The target is a Fido domain-containing protein from Myxococcus fulvus.

Target sequence: MGQPASYAALLSMERLKELNARALRRSAQPIHPGQSHFDDAEATLGNAWTATMYDVAGEEMPEIVFGSYVLYYFATKQVFPDANKRTGWYAFLDVLATIDVTVNASDDEAAKFVMDIANKVIADVEGIVGWVMPRLVELKRTPVLVPTGATKLQSI

Starting minibinder: MSEEQERRFKLYLRIAEYAAKMLNKYYNKLIESEDGDERDRIRELMRRIIGKMEEYIDEALEILEQ

Backbone model:
């Protein structure tokens, strides 16, 4: 097993477990993971990181590329016993958030997108990035405009 | 330029640069494609990526003008 390296700054196993738990709350009869599934999930993150490091696009935008490999693997494989597609989508958004971006898509558009990945209509990471890029928007966290040299600074 | 403005400016430029590299890749796919439907899909995708790139460049310019 390779070293769990810099990908943890983008997505930790602890966070991934939380995302699967959140996804399972949407299931009527959820099937919960055990330790072997957690081991498989950790290996999956390692594989996504390795794929990112060998992808030329990963040199410039490792966050988008890594997130896309994570989404691809969780949408196409049975890593957890339940809610892999939704977990993969949540994980993708979490990885994007590390660079303060998200995806402008409705729940229905996102569900179709992930199903297209699962059905190989979108068959690789390049296709994932191509769908995402036109929909990429800044993640709003704080007021974006504070007047430079403004009265607010002087009022303190 | 504030620390937050600098961070956003650099982010917008980084995204625009990545979009430009994607456009170059899709252009190469376009000139190699012989399938009319595939060519139409590639053109539409490229148009949308160009639009997104313009948005981020505009945002970067707005920061410089503040």
């Amino acid at each position: 097993m390779g070293q769990p390296a810099s990908y943890a700054a983008l997505l930790s196993m602890e966070r991934l477990k939380e995302l699967n738990a959140r996804a399972l709350r949407r299931s009527a009869q959820p099937i919960h993971p055990g330790q072997s599934h957690f081991d498989d999930a950790e290996a999956t993150l390692g594989n996504a990181w390795t794929a990112t490091m060998y992808d030329v696009a990963g040199e410039e935008m490792p966050e988008i590329v890594f997130g896309s490999y994570v989404l691809y693997y969780f949408a196409t494989k049975q890593v957890f016993p339940d809610a892999n597609k939704r977990t993969g989508w949540y994980a993708f958004l979490d990885v994007l958030a590390t660079i303060d971006v998200t995806v402008n898509a409705s729940d229905d558009e996102a569900a179709k997108f992930v199903m297209d990945i699962a059905n190989k209509v979108i068959a690789d990471v390049e296709g994932i990035v191509g769908w995402v890029m036109p929909r990429l928007v800044e993640l709003k966290r704080t007021p974006v405009l504070v007047p430079t040299g403004a009265t607010k600074l002087q009022s303190i | 330029m504030s620390e937050e403005q600098e961070r956003r400016f650099k982010l917008y430029l980084r995204i625009a640069e990545y979009a430009a590299k994607m456009l170059n890749k899709y252009y190469n796919k376009l000139i190699e494609s012989e399938d009319g439907d595939e060519r139409d899909r590639i053109r539409e995708l490229m148009r949308r990526i160009i639009g997104k790139m313009e948005e981020y460049i505009d945002e970067a310019l707005e920061i410089l003008e503040q």

All structures and binding effects described here are computed predictions, not experimental findings.

## Variant 1: position 56

The first binder mutation, p.Tyr56Trp, replaces a helix 2 tyrosine that only grazes target Leu136, Val137 and Glu138. Predicted binding is much stronger than for the starting design, and this variant becomes the reference, the best design so far and the base for further mutations. Tryptophan packs against all three residues, probably because its larger ring reaches this target strand more fully.

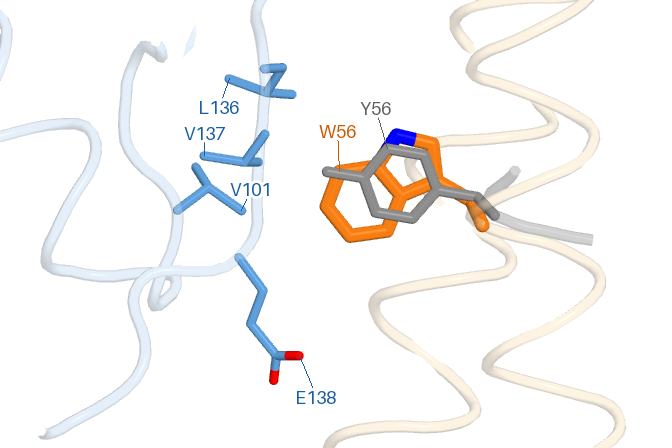
p.Tyr56Trp beside target Leu136, Val137 and Glu138, with the old side chain gray, the new one orange and target residues blue. Each close-up shows one of several predicted models, with close polar atoms joined by dashes; the discussion ignores those that don't recur across predictions.

## Variant 2: position 49

Binder Ile49 rests against target Pro134. The mutation p.Ile49Trp is strongly disfavored by the calculation and is dropped. No reliable binding arrangement emerges, so there are no contacts to interpret, though the ring may simply be too bulky here.

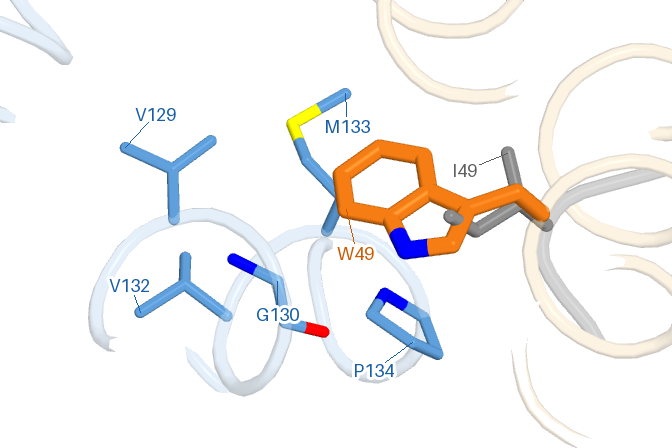
p.Ile49Trp overlaid on the reference pose, near target Met133 and Pro134.

## Variant 3: positions 18 and 48

p.Tyr18Phe alters a ring lying on target Ala57, Met61, Ile64, Val129 and Met133, while p.Arg48Met replaces an arginine touching target Pro134 near Arg135. The modelled interface improves, and both are kept.

The packing partners stay the same. Removing a hydroxyl from a hydrophobic patch could help, as could ending the repulsion with target Arg135, but the two effects cannot be separated.

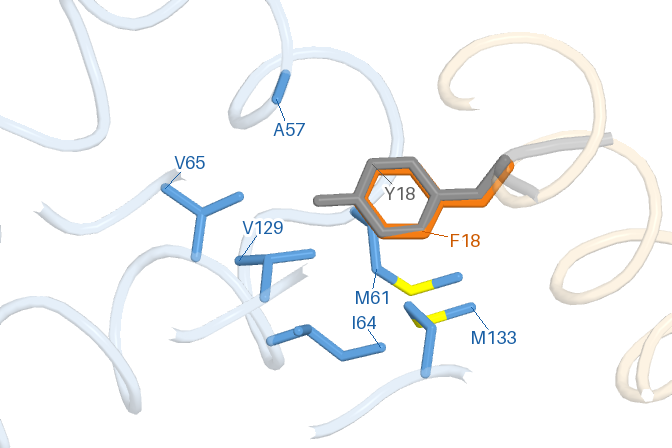
p.Tyr18Phe among target Ala57, Met61, Ile64, Val129 and Met133.

## Variant 4: positions 7 and 15

Binder Arg7 forms a salt bridge with target Asp100, and binder Ile15 leans on target Leu136. Together, p.Arg7Lys and p.Ile15Asn are predicted to weaken binding greatly, so the reference stands. The lysine holds no lasting contact, and the asparagine merely brushes target Met61 and Val101. Losing both a charge pair and hydrophobic packing is the likely cost.

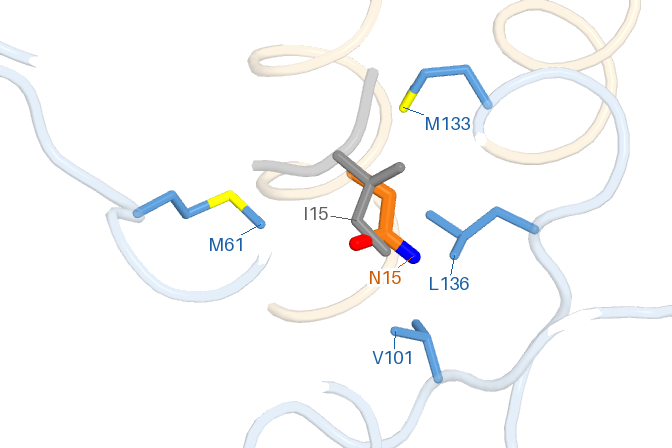
p.Ile15Asn near target Met61, Val101 and Leu136.

## Variant 5: positions 15 and 56

p.Ile15Phe and p.Trp56Asn change two residues that meet target Leu136, with the tryptophan also covering Val137 and Glu138. The pair comes out far behind in the prediction and is discarded. Phenylalanine reaches target Met61, Val101 and Leu136, but asparagine lets go of the strand. Given variant 1, the missing tryptophan is the likelier cause.

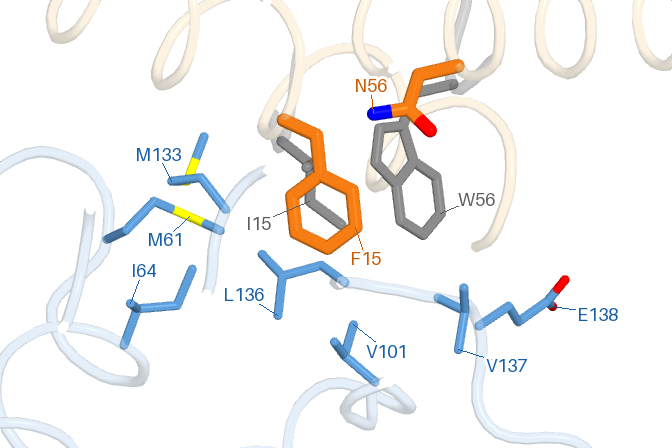
p.Ile15Phe and p.Trp56Asn with target Met61, Val101, Leu136, Val137 and Glu138.

## Variant 6: positions 7, 8, 49 and 52

p.Arg7Tyr and p.Arg8His replace the salt-bridge partners of target Asp100 and Glu138. Alongside them, p.Ile49Gly and p.Lys52Tyr alter residues on target Pro134, the lysine also engaging Leu136. Predicted binding is weaker, and none is kept.

Hydrogen bonds replace both bridges, glycine loses contact, and binder Tyr52 lies against target Met133 and Pro134. The new contacts apparently fail to offset the losses.

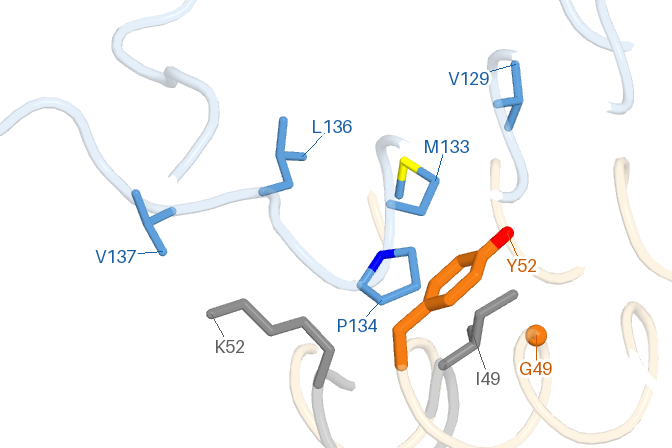
p.Lys52Tyr and p.Ile49Gly around target Met133, Pro134 and Leu136.

## Variant 7: positions 18 and 22

Binder Phe18 covers the hydrophobic patch, sharing target Val129 and Met133 with binder Met22. With p.Phe18Lys and p.Met22Asn, the modelled interface deteriorates sharply, and the reference stays. Lysine retains only target Met133, and asparagine hardly reaches the surface. Charged and polar groups are probably poor partners for this greasy patch.

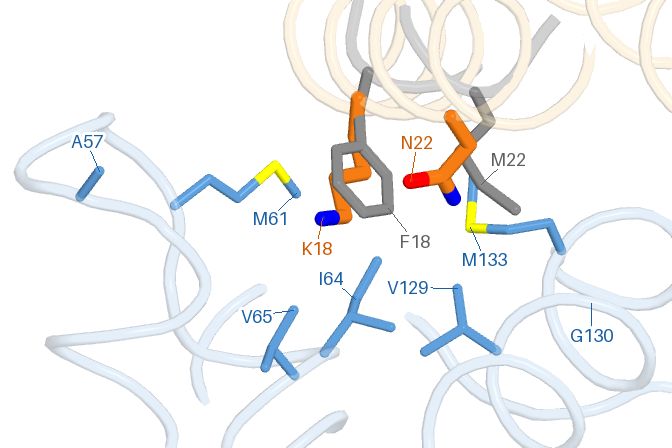
p.Phe18Lys and p.Met22Asn facing target Met61, Ile64, Val129 and Met133.

## Variant 8: positions 19, 41, 52 and 61

p.Lys52Ser replaces a lysine that contacts target Pro134 and Leu136 and hydrogen-bonds to the latter's backbone. It comes with p.Ala19Ser, at a site skimming target Met133, and with p.Arg41Glu and p.Leu61Lys, both off the interface. The calculation favors this variant, and all four enter the reference.

Binder Ser52 stays on target Pro134 and now hydrogen-bonds to the Met133 backbone. Contacts at the other three sites are unchanged, and no single mutation can be credited.

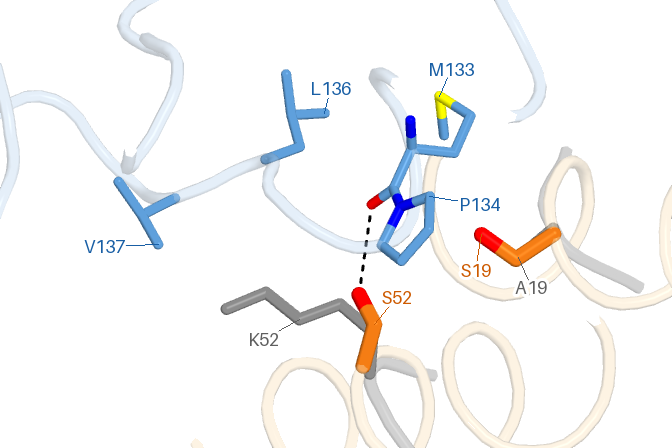
p.Lys52Ser and p.Ala19Ser near target Met133, Pro134 and Leu136.

## Variant 9: positions 8 and 14

p.Arg8Asn changes a partner of target Glu138. p.Arg14Glu changes a residue that pairs with target Glu63, lies on Met61 and hydrogen-bonds to the Glu60 backbone. Predicted binding is far weaker, so both are dropped. Each salt bridge disappears, leaving only faint contacts, and the new glutamate is plausibly repelled by its acidic surroundings.

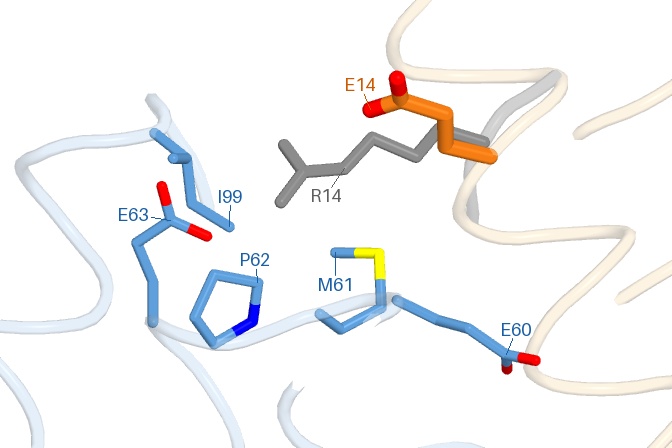
p.Arg14Glu beside target Glu60, Met61 and Glu63.

## Variant 10: position 17

Binder Glu17 has no stable target contact in the reference. p.Glu17Gly leaves predicted binding essentially unchanged and is not adopted. Glycine only grazes target Glu60, suggesting that this position contributes little.

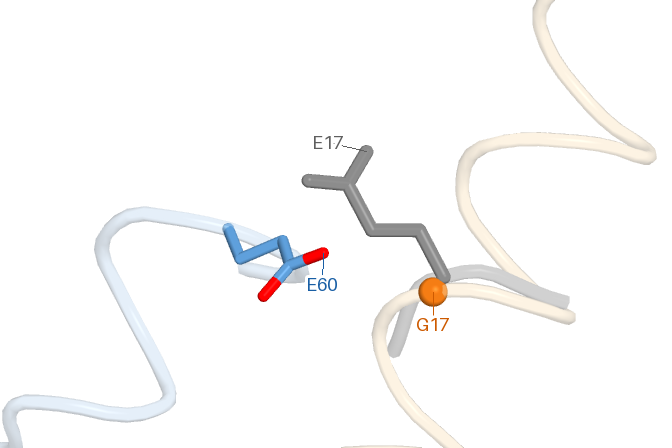
p.Glu17Gly next to target Glu60.

## Variant 11: positions 12, 14 and 49

p.Tyr12Phe alters a ring that touches and hydrogen-bonds to target Glu138. It is joined by p.Arg14Asn, facing target Glu60, Met61 and Glu63, and p.Ile49Arg, on target Pro134. The trio is heavily disfavored by the calculation and is set aside. The binder cannot be placed with confidence, so contacts cannot show which change matters most.

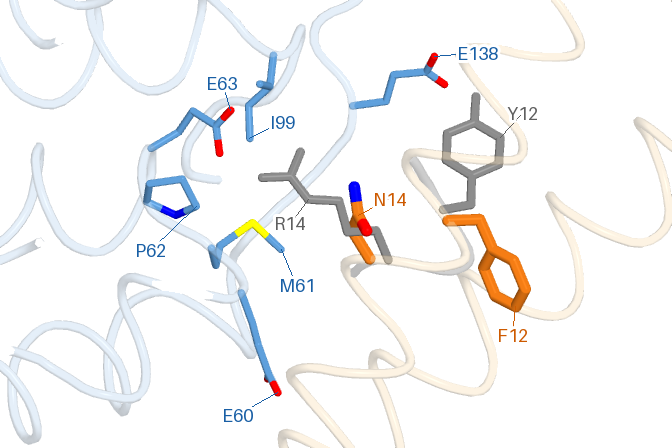
p.Arg14Asn and p.Tyr12Phe overlaid on the reference pose, with target Glu60, Met61, Glu63 and Glu138.

## Variant 12: position 42

p.Ile42Leu swaps a helix 2 residue with no persistent target contact. The variant comes out about level in the prediction, and the reference is retained. Leucine also stays clear of the target, which likely explains the tie.

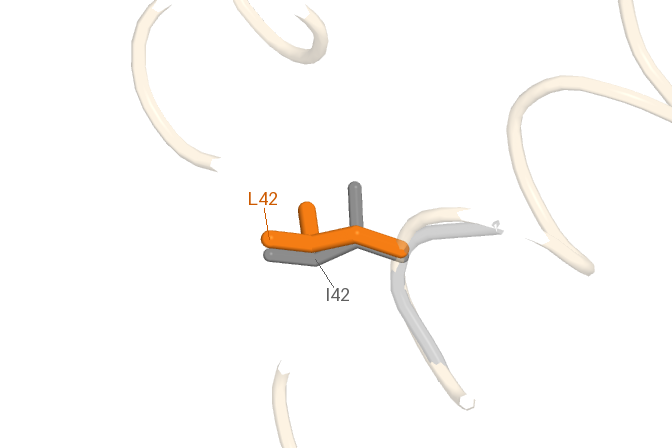
p.Ile42Leu, with no target residue near enough to draw.

## Variant 13: position 52

p.Ser52Lys restores the original residue where serine meets target Pro134 and the Met133 backbone. Predicted binding is about the same, so serine stays. Lysine keeps target Pro134 and hydrogen-bonds to the Leu136 backbone instead. Either bond seems to serve, which argues against serine alone explaining the gain in variant 8.

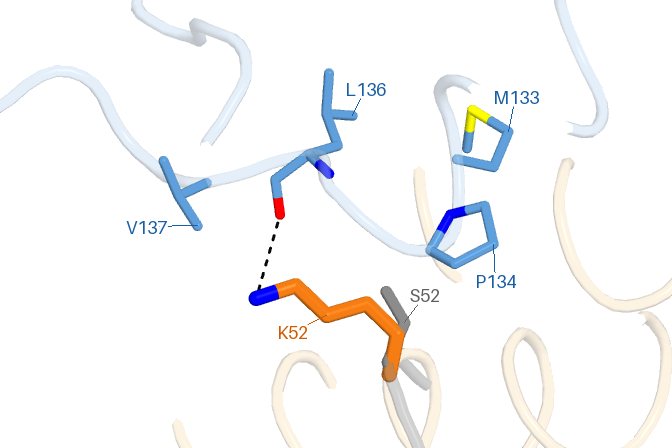
p.Ser52Lys alongside target Met133, Pro134 and Leu136.

## Variant 14: positions 11, 18 and 21

This variant combines p.Leu11Ile, against target Ile99, with p.Phe18Tyr on the hydrophobic patch and p.Lys21Glu at a salt bridge to target Glu60. It is predicted to weaken binding substantially and goes no further.

Isoleucine and tyrosine preserve their packing, whereas glutamate loses the bridge and just brushes target Ala57. The charge reversal is the leading suspect, though it is not tested alone.

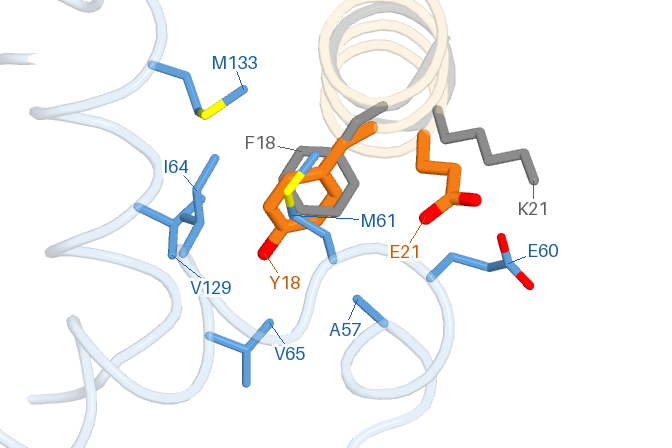
p.Phe18Tyr and p.Lys21Glu with target Ala57, Glu60, Met61 and Val129.

## Variant 15: positions 10, 22 and 59

p.Lys10Arg lies off the interface, p.Met22Val shortens a side chain resting on target Val129 and Met133, and p.Glu59Leu replaces an acid close to target Glu138. The variant comes out ahead in the prediction and becomes the reference.

Valine and leucine touch the target only lightly. Binder Tyr26 settles against target Gly130, while binder Arg8 loses its salt bridge. Relief of repulsion near target Glu138 may contribute, but the contacts give no clear explanation.

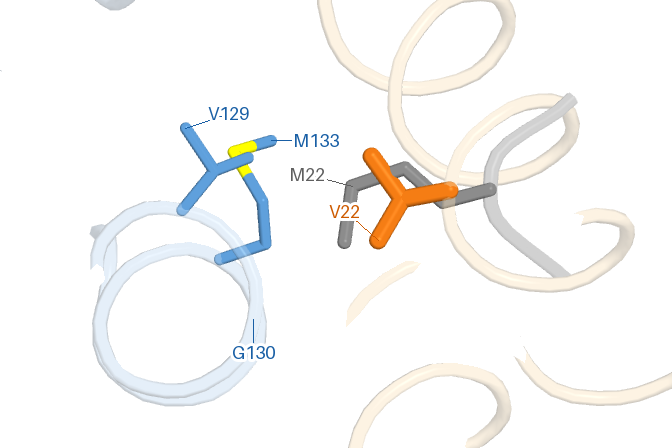
p.Met22Val near target Val129, Gly130 and Met133.

## Variant 16: positions 11, 18 and 49

p.Leu11Asn, p.Phe18Gln and p.Ile49Met change the residues on target Ile99, the hydrophobic patch and target Pro134, respectively. The modelled interface deteriorates severely, and the reference holds.

Asparagine still meets target Ile99 and methionine spans target Met133 and Pro134, but glutamine keeps only Met133 of the patch. As in variant 7, losing the aromatic ring is the probable main cost.

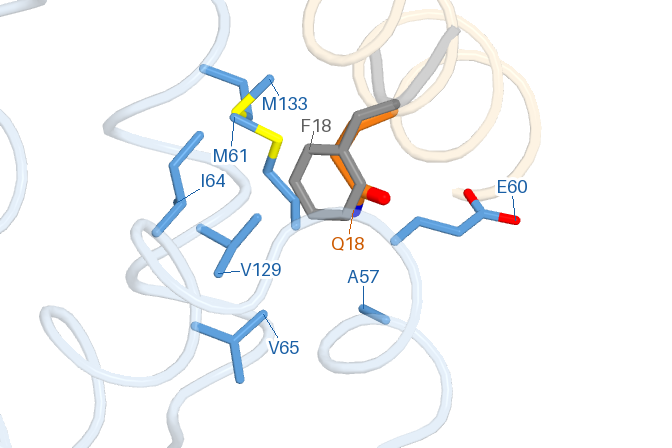
p.Phe18Gln amid target Ala57, Met61, Ile64, Val129 and Met133.

## What the predictions favor

Variant 15 is the best design overall, with much stronger predicted binding than the start and a confidently modelled interface. It carries p.Lys10Arg, p.Tyr18Phe, p.Ala19Ser, p.Met22Val, p.Arg41Glu, p.Arg48Met, p.Lys52Ser, p.Tyr56Trp, p.Glu59Leu and p.Leu61Lys.

Final sequence: MSEEQERRFRLYLRIAEFSAKVLNKYYNKLIESEDGDERDEIRELMRMIIGSMEEWIDLAKEILEQ

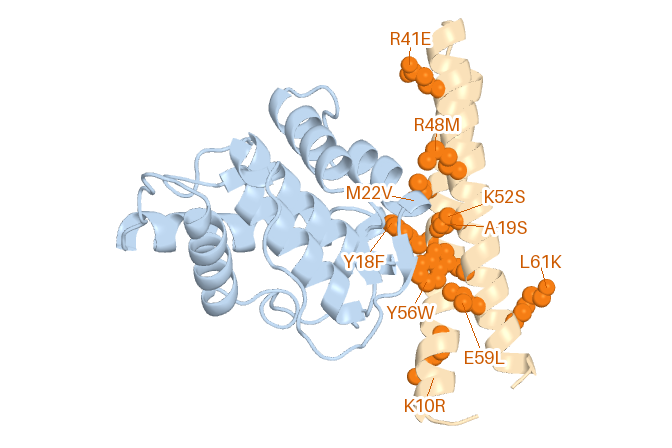
The final complex, with the target pale blue, the binder pale orange and side chains that differ from the start as orange spheres.

The predictions favor two aromatic anchors on the binder: Phe18 on the patch around target Met61, Val129 and Met133, and Trp56 along target Leu136 to Glu138. Only the tryptophan's benefit is shown in isolation. Around them, nonpolar binder residues Leu11 and Ile15 cover target Ile99 and Leu136, while binder Met48 and Ile49 meet target Pro134.

Positive charges suit the acidic rim, with binder Arg7, Arg14, Lys21 and Lys29 pairing with target Asp100, Glu63, Glu60 and Glu126, respectively. Binder Tyr12 hydrogen-bonds to target Glu138, and either serine or lysine at binder position 52 can bond to the target backbone.

On the binder, the calculations argue against tryptophan at position 49. Less directly, since these changes come in combinations, they also discourage polar replacements for the hydrophobic side chains at 15, 18 and 56, glycine or arginine at 49, and acids at 14 or 21.